Our target was the SPOR domain of FtsN, a cell division protein from Escherichia coli. The site in question spanned several strands, together with neighbouring loops and helices.

Here is the target: KKDERRWMVQCGSFRGAEQAETVRAQLAFEGFDSKITTNNGWNRVVIGPVKGKENADSTLNRLKMAGHTNCIRLA

The binder began as this antibody Fv: VH: EVQLVQSGAEVKKPGSSVKVSCKASGGTLSDSFISWVRQAPGQGLEWMGVIHAYFGVANYAQKFQGRVTITADESTSTAYMELSSLRSEDTAVYYCARMTFWYPGDEDHYWGQGTLVTVSS VL: NFMLTQPHSVSESPGKTVTISCTRSSGNIGDNPVQWYQQRPGSAPTTVIYEDNQRPSGVPDRFSGSIDSSSNSASLTISGLKTEDEADYYCQSSDGNILYAVFGGGTKLTVL

Backbone model:
Amino acid sequence: KKDERRWMVQCGSFRGAEQAETVRAQLAFEGFDSKITTNNGWNRVVIGPVKGKENADSTLNRLKMAGHTNCIRLA
Amino acid sequence: EVQLVQSGAEVKKPGSSVKVSCKASGGTLSDSFISWVRQAPGQGLEWMGVIHAYFGVANYAQKFQGRVTITADESTSTAYMELSSLRSEDTAVYYCARMTFWYPGDEDHYWGQGTLVTVSS
Amino acid sequence: NFMLTQPHSVSESPGKTVTISCTRSSGNIGDNPVQWYQQRPGSAPTTVIYEDNQRPSGVPDRFSGSIDSSSNSASLTISGLKTEDEADYYCQSSDGNILYAVFGGGTKLTVL
Repeated sequence: KKDERRWMVQCGSFRGAEQAETVRAQLAFEGFDSKITTNNGWNRVVIGPVKGKENADSTLNRLKMAGHTNCIRLA
Repeated sequence: EVQLVQSGAEVKKPGSSVKVSCKASGGTLSDSFISWVRQAPGQGLEWMGVIHAYFGVANYAQKFQGRVTITADESTSTAYMELSSLRSEDTAVYYCARMTFWYPGDEDHYWGQGTLVTVSS
Repeated sequence: NFMLTQPHSVSESPGKTVTISCTRSSGNIGDNPVQWYQQRPGSAPTTVIYEDNQRPSGVPDRFSGSIDSSSNSASLTISGLKTEDEADYYCQSSDGNILYAVFGGGTKLTVL
């Protein structure tokens, strides 16, 4: 039962683009490749797509170990 | 339809503990934050704490730090709030709520039905 | 830390429009998403506005939310008031995606 779905991991949502960029830059320093997407005026810091739940869970665990406990997995 | 279903009303003596459950029906807790909020009779809403359901990492309001423990069991899609050293002023309705507002189009802002906890001597 | 201040009560006639304010004591209200909850007597709260101005499915479009940066406040506006809108309303916000929430003190809406 291998999960083939593509997952995103969201690590924040900010009204200000500068705030989102600060988080993106910190994630990049810590080895996470993230991007900023904007929806309804909110700038969201997102990692992915990551194939499969196991890989998404591994990404979340790495984020937790780096101190980013406000990230959430999205399908 | 996703619902949060809480455990039934409880009557407790001062000094004891209560543990309230909050089960997700029609979905899962693992992709959300679950807050616990209480409301004493005739009073407003008071935030107690939150848990990241997947990580099991909780954060608590300063007022409750040391007395409250919030946990989650991903396998049963259930969150728990335990309040110890109960006092009469802890008499309230206790709510769980999904407060996920970090991803696009997320309308999943549901509240449980509430659990009345009465602390009487 | 910050507080959210709401009027204790507001009232208005059916068919009219009411606005409920929610003023943030420190920090910029526009930097964090604001939610609004409705609580009818004897019932659990329900969400009527999330992310400042978004309505969940099933919430009538006569409910709207807005932000006023100059007064550092959020507003819930209910047009075409109905007697069923009589309830307590709470605003809620946070601080920089930190895992905590602050509720306003609540506003009792009476529809006369």

Every structure and outcome here was computed by a predictive model, and none was measured in a lab. Numbering runs sequentially along each chain, without an antibody scheme. I'll mark binder residues as heavy or light, and the rest belong to the target. Each candidate was made from the running best, initially the starting design.

The first candidate carried heavy His52Phe/Tyr103Met, in CDR-H2 and CDR-H3. The starting design could not be placed reliably on the target, so none of its residues had contacts I can describe. The target was predicted to find this candidate a looser partner. Its placement was uncertain too, leaving the loss unexplained.

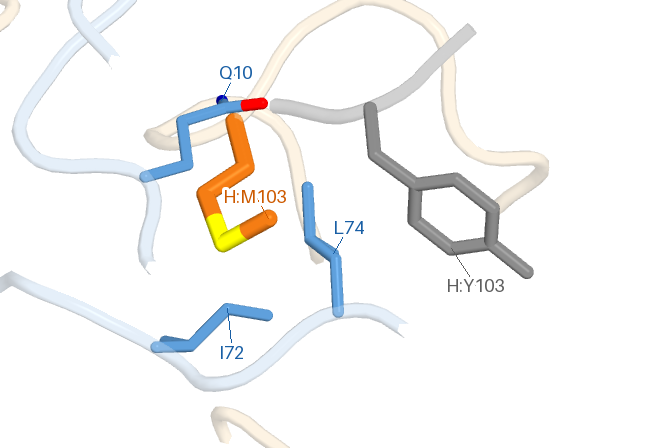
Heavy Tyr103Met is shown near target Gln10, Ile72 and Leu74, with the old binder laid onto the new pose, the old side chain gray, the new one orange and target residues blue. Only one of the repeated predictions is pictured each time, with dashes for its possible hydrogen bonds; some don't hold up in repeat predictions, and the text doesn't count them.

Next came heavy Phe33Tyr/Phe55Gln, in CDR-H1 and CDR-H2, with light Gly96Asp in CDR-L3. With these, the binder was expected to bind less avidly. All three added polar groups, but no dependable pose showed where they went.

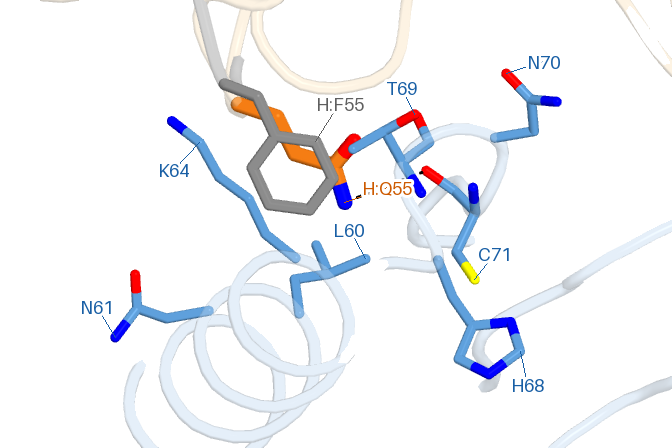
Heavy Phe55Gln is shown with target Leu60, Lys64, His68 and Cys71.

Heavy Phe55Tyr/Trp102Thr added a hydroxyl in CDR-H2 and removed a large ring from CDR-H3. The call was that predicted binding went down, again with no trustworthy contacts to explain it.

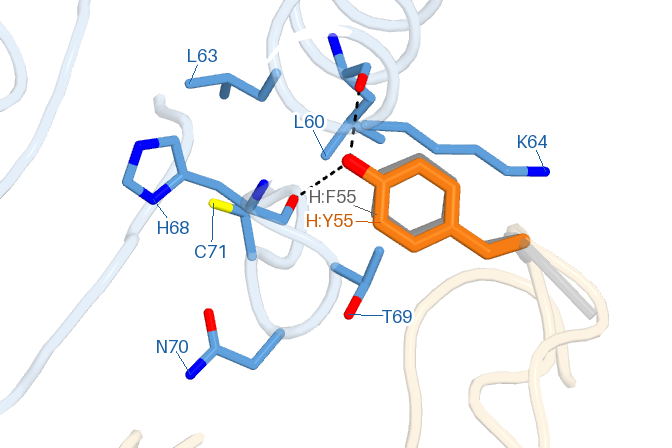
Heavy Phe55Tyr appears beside target Leu60, Leu63 and Lys64.

Heavy Tyr54Asn/Thr100Glu put a small amide in CDR-H2 and an acid in CDR-H3. In the model, the target found this a looser partner, and the pose stayed unresolved.

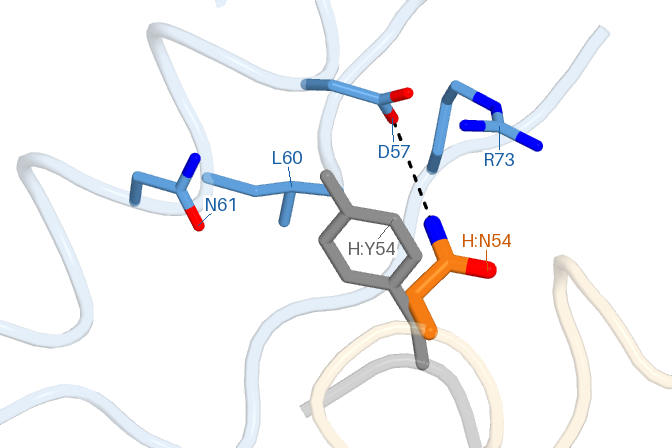
Heavy Tyr54Asn is drawn with target Asp57, Leu60, Asn61 and Arg73.

Heavy Asp31Phe/Ser32Trp/Gly105Tyr brought three aromatic side chains into CDR-H1 and CDR-H3. The binder was predicted to bind much as before. The extra ring surface settled no pose, and we kept the starting design.

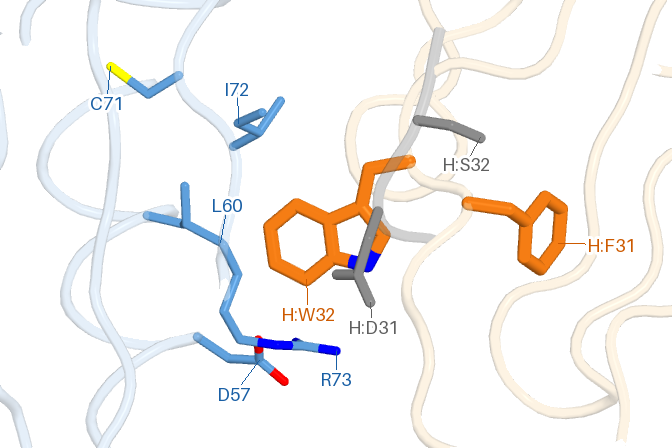
Heavy Asp31Phe/Ser32Trp is shown near target Leu60, Ile72 and Arg73.

Then came heavy His52Ser/Val57Tyr in CDR-H2, with light Glu51Tyr in CDR-L2. Computed binding was down, with no reliable structure to say why.

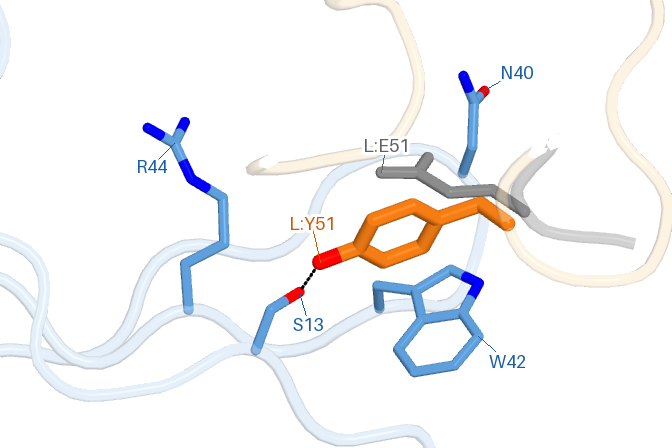
Light Glu51Tyr appears with target Asn40, Trp42 and Arg44.

Heavy Asp31Gln and light Glu51Gln replaced two acids with neutral amides. The target was expected to find this a slightly looser partner, and placement remained in doubt.

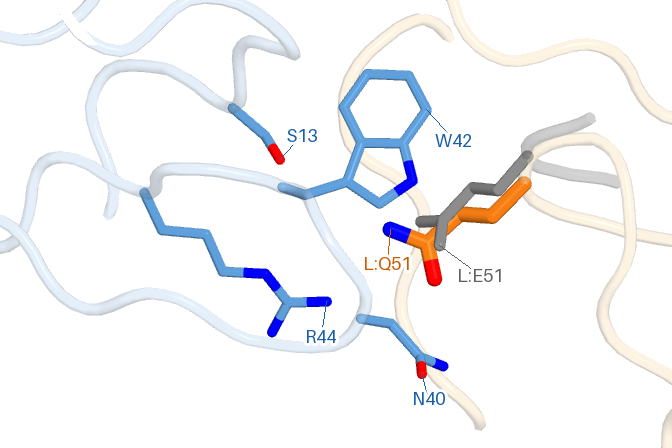
Light Glu51Gln appears with target Asn40, Trp42 and Arg44.

Another candidate paired heavy Phe55Gln with light Gly96Asp. This binder was predicted to bind far more avidly, and it became the running best. Now we had a credible pose. Heavy Gln55 hydrogen-bonded to the backbone of target Leu60 and His68 and lay against Lys64, to which its own backbone also bonded. Light Asp96 only grazed target Gln19.

That suggested glutamine mattered more, since an amide can satisfy backbone groups that a phenyl ring cannot, although neither change was tested alone. Notice also that the second candidate differed from this one only by heavy Phe33Tyr, so that hydroxyl had been enough to cancel the gain.

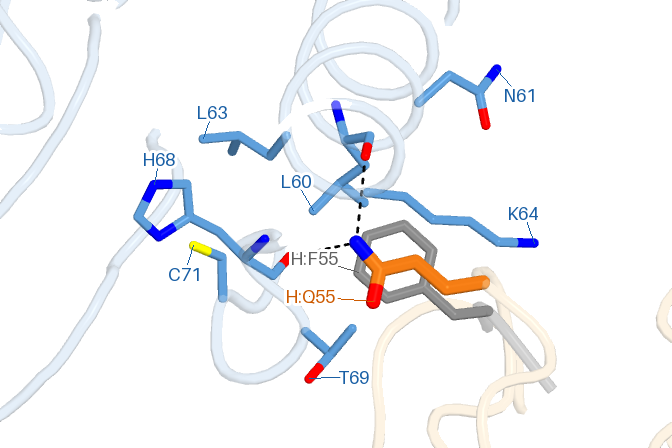
Heavy Phe55Gln is shown among target Leu60, Lys64, His68 and Cys71.

On this new base came heavy Tyr54Phe/Gln55Phe/Trp102Thr. Heavy Tyr54 had rested on target Asp57, Leu60 and Asn61, hydrogen-bonding to the last. Heavy Gln55 had held the target backbone, and heavy Trp102 had touched Asn70. Predicted binding fell sharply, and the pose became uncertain. Losing the polar groups at heavy 54 and 55 was a plausible cause.

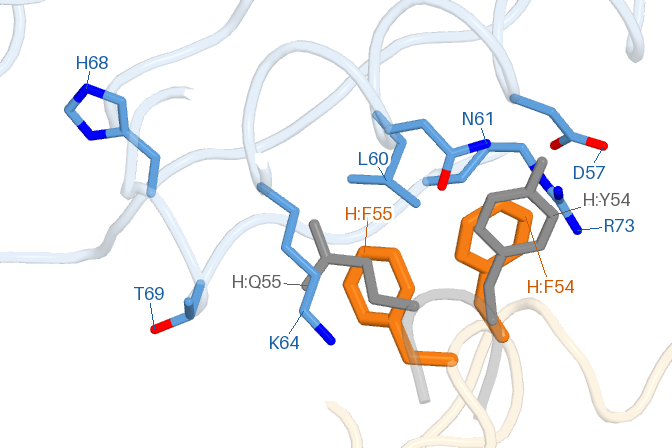
Heavy Tyr54Phe/Gln55Phe is drawn with target Asp57, Leu60, Asn61 and His68.

In heavy Gly56Arg/Val57Thr/Tyr103Ile, the glycine had lacked a steady contact, the valine had leaned on target Lys64 and Thr69, and the tyrosine on Ile72. The target was predicted to find this a looser partner. The arginine found no lasting contact, the threonine kept valine's neighbours, and the isoleucine met target Arg44 instead. Heavy Trp102 and Pro104 gained packing, so CDR-H3 had apparently shifted, but no single culprit stood out.

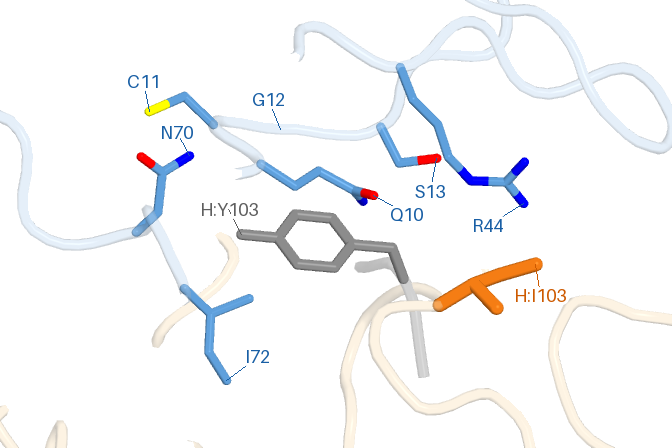
Heavy Tyr103Ile is shown near target Gln10, Arg44 and Ile72.

Heavy Phe33Tyr/Val57Thr altered a ring that sat against target Asn70 and Ile72, along with that same valine. The binder was expected to bind far less avidly. It could no longer be placed with confidence. Tyrosine at heavy 33 had hurt before, perhaps because there was no room for its hydroxyl, though the threonine may have contributed here.

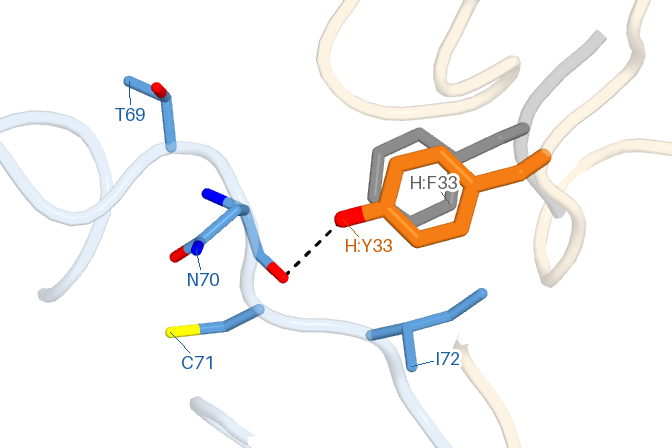
Heavy Phe33Tyr appears beside target Thr69, Asn70, Cys71 and Ile72.

Heavy His52Leu and light Asn97Phe replaced residues that hydrogen-bonded to the backbone of target Cys71 and Ser13, respectively. The call was a steep drop in predicted binding. No reliable pose remained, possibly because neither hydrophobic side chain could supply those bonds.

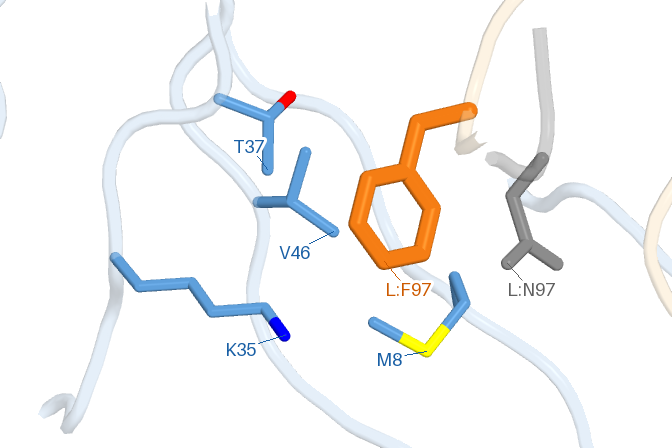
Light Asn97Phe is shown with target Met8, Lys35, Thr37 and Val46, with the old binder overlaid on the new pose.

Heavy Tyr54Arg with light Asp96Ser exchanged the ring lying on target Asp57, Leu60 and Asn61, and the acid that brushed Gln19. In the model, the target found this a far looser partner. The pose was again doubtful. Arginine may have been a poor substitute for the ring's packing, but the two changes could not be separated.

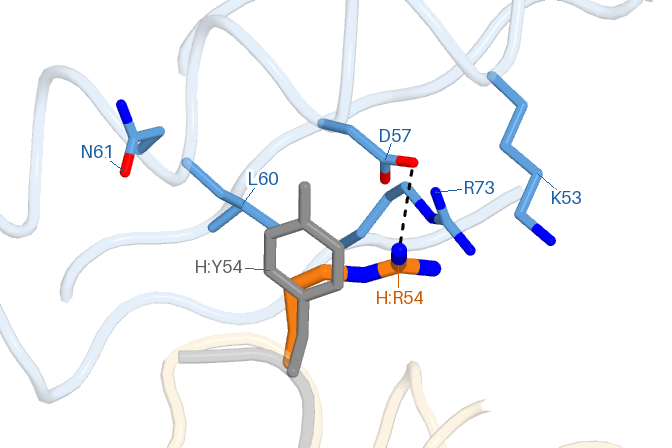
Heavy Tyr54Arg is drawn with target Lys53, Asp57, Asn61 and Arg73.

Next was heavy His52Asn with light Pro33Gln, in CDR-L1. The histidine had bonded to the backbone of target Cys71, and the proline had rested on Trp42. The binder was predicted to bind more avidly, and both changes entered the running best.

Heavy Asn52 now bonded to the backbone of both Thr69 and Cys71, while light Gln33 stayed against Trp42. Heavy Tyr54 traded target Asp57 and Leu60 for Ile72 and Arg73, heavy Gln55 settled against Leu60, and heavy Ser30 lost a hydrogen bond to Arg73. A compact amide probably suited this stretch of exposed backbone, though the light change may have shared the credit.

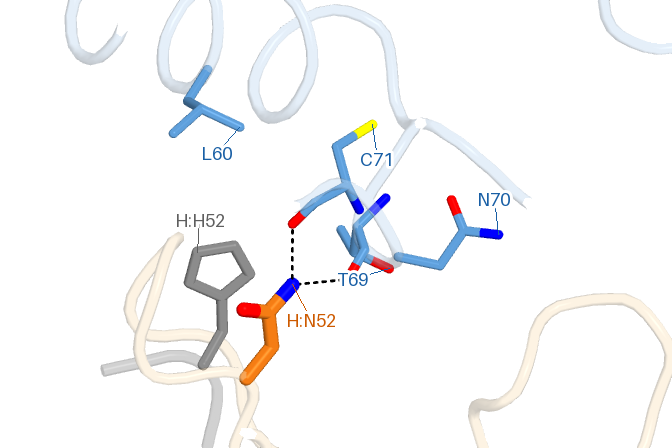
Heavy His52Asn is shown beside target Thr69, Asn70 and Cys71.

Heavy Trp102Thr/Pro104Asn followed. The tryptophan had touched target Ile72 and bonded through its own backbone to Gln10, and the proline had lain against Arg44. Predicted binding was flat, so the running best stood. The threonine touched Gln10 and Ile72, while the asparagine held nothing steadily. A salt bridge from heavy Asp31 to target Arg73 disappeared as one from heavy Glu74 to Lys53 formed, so gains and losses may have cancelled.

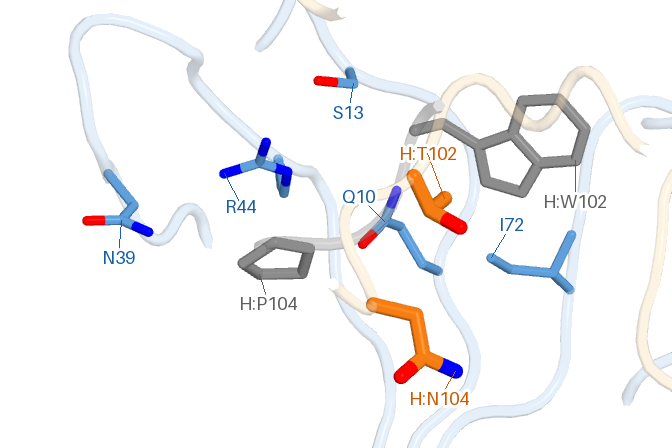
Heavy Trp102Thr/Pro104Asn appears with target Gln10, Arg44 and Ile72.

Heavy Tyr103Met and light Gln33Met replaced a ring on target Ile72 and Leu74 and an amide on Trp42. The target was expected to find this an essentially unchanged partner, and it was not kept. The methionines touched Ile72 and Trp42, respectively, suggesting that general packing sufficed at both positions.

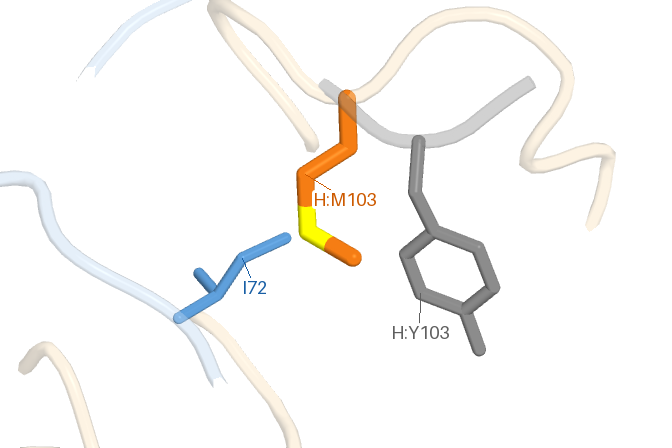
Heavy Tyr103Met is shown with target Ile72, with the old binder overlaid on the new pose.

Heavy Trp102Ile and light Gln54Leu changed the residue at target Gln10 and Ile72, plus a CDR-L2 residue that scarcely reached Asn40. The binder was predicted to bind about as before, leaving the running best in place. Both replacements kept the old contacts, and light Glu51 gained others with Asn40 and Trp42. The large ring seemed dispensable, probably because the bond to Gln10 came from the binder's backbone.

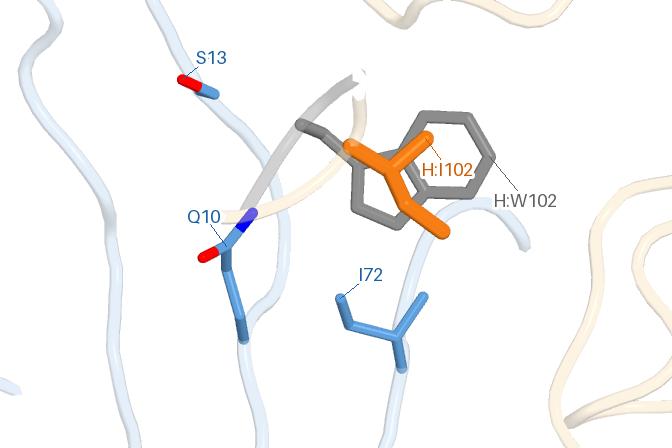
Heavy Trp102Ile is drawn with target Gln10, Ser13 and Ile72.

Then came heavy Gln55Met with light Asp31Tyr, in CDR-L1. By now the glutamine bonded to the backbone of target Leu60, His68, Asn70 and Cys71, while the aspartate skimmed Arg15, Gln19 and Trp42. Computed binding was far down. Methionine filled the same pocket and kept the backbone bond to Lys64, but lost the amide's bonds. The tyrosine lay on Gly16 and Gln19. My inference was that packing could not replace that polar network, although the tyrosine was not cleared of blame.

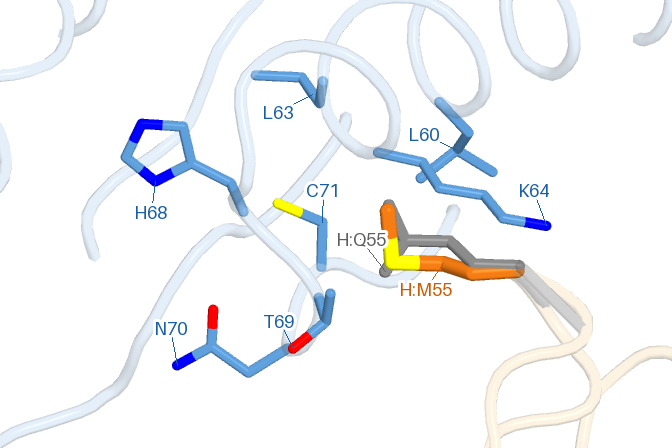
Heavy Gln55Met is shown among target Leu60, Leu63, Lys64, His68 and Cys71.

Heavy Ala53Thr/Gly56Arg/Trp102Thr changed two CDR-H2 residues without steady contacts, and the tryptophan at target Gln10 and Ile72. The target was predicted to find this a tighter partner, and it became the running best. Heavy Thr53 made no lasting contact, heavy Arg56 just brushed Lys64, and heavy Thr102 kept the backbone bond to Gln10. Heavy 102 and 103 both left Ile72, while light Asp31 settled onto Gln19. These contacts did not explain the gain.

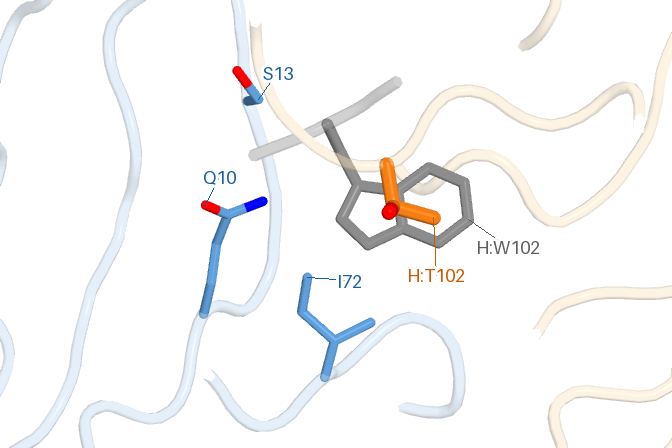
Heavy Trp102Thr appears with target Gln10, Ser13 and Ile72.

That candidate was the overall best, with a confidently modelled interface and far better predicted binding than the start. It carried heavy His52Asn/Ala53Thr/Phe55Gln/Gly56Arg/Trp102Thr and light Pro33Gln/Gly96Asp.

Its sequence was: VH: EVQLVQSGAEVKKPGSSVKVSCKASGGTLSDSFISWVRQAPGQGLEWMGVINTYQRVANYAQKFQGRVTITADESTSTAYMELSSLRSEDTAVYYCARMTFTYPGDEDHYWGQGTLVTVSS VL: NFMLTQPHSVSESPGKTVTISCTRSSGNIGDNQVQWYQQRPGSAPTTVIYEDNQRPSGVPDRFSGSIDSSSNSASLTISGLKTEDEADYYCQSSDDNILYAVFGGGTKLTVL

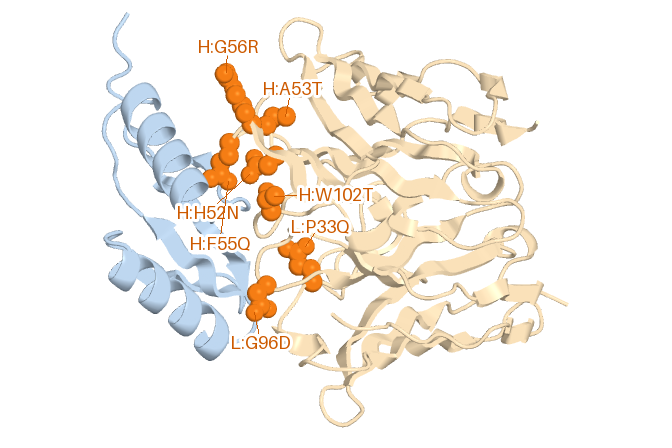
The whole final complex is shown with the target pale blue, the binder pale orange and the side chains that differ from the start as orange spheres.

So what did this target want? The predictions favored amides facing its exposed backbone: glutamine at heavy 55, between target Leu60 and the loop from His68 to Cys71, and asparagine at heavy 52. Around them they favored keeping heavy Phe33 on Asn70 and Ile72, heavy Tyr54 on Ile72 and Arg73, and heavy Val57 on Lys64 and Thr69. Light Ile98 and Leu99 also covered that loop, while heavy Asp31 and light Asp52 formed salt bridges with target Arg73 and Arg15, respectively.

The predictions were more permissive at heavy 102, which accepted threonine or isoleucine, and at heavy 103 and light 33, which accepted methionine. They argued against tyrosine at heavy 33, hydrophobic replacements at heavy 52, heavy 55 or light 97, and giving up the tyrosine at heavy 54. Most of those warnings came from combined changes, but together they favored a binder that met the target's backbone with polar side chains and packed closely around them.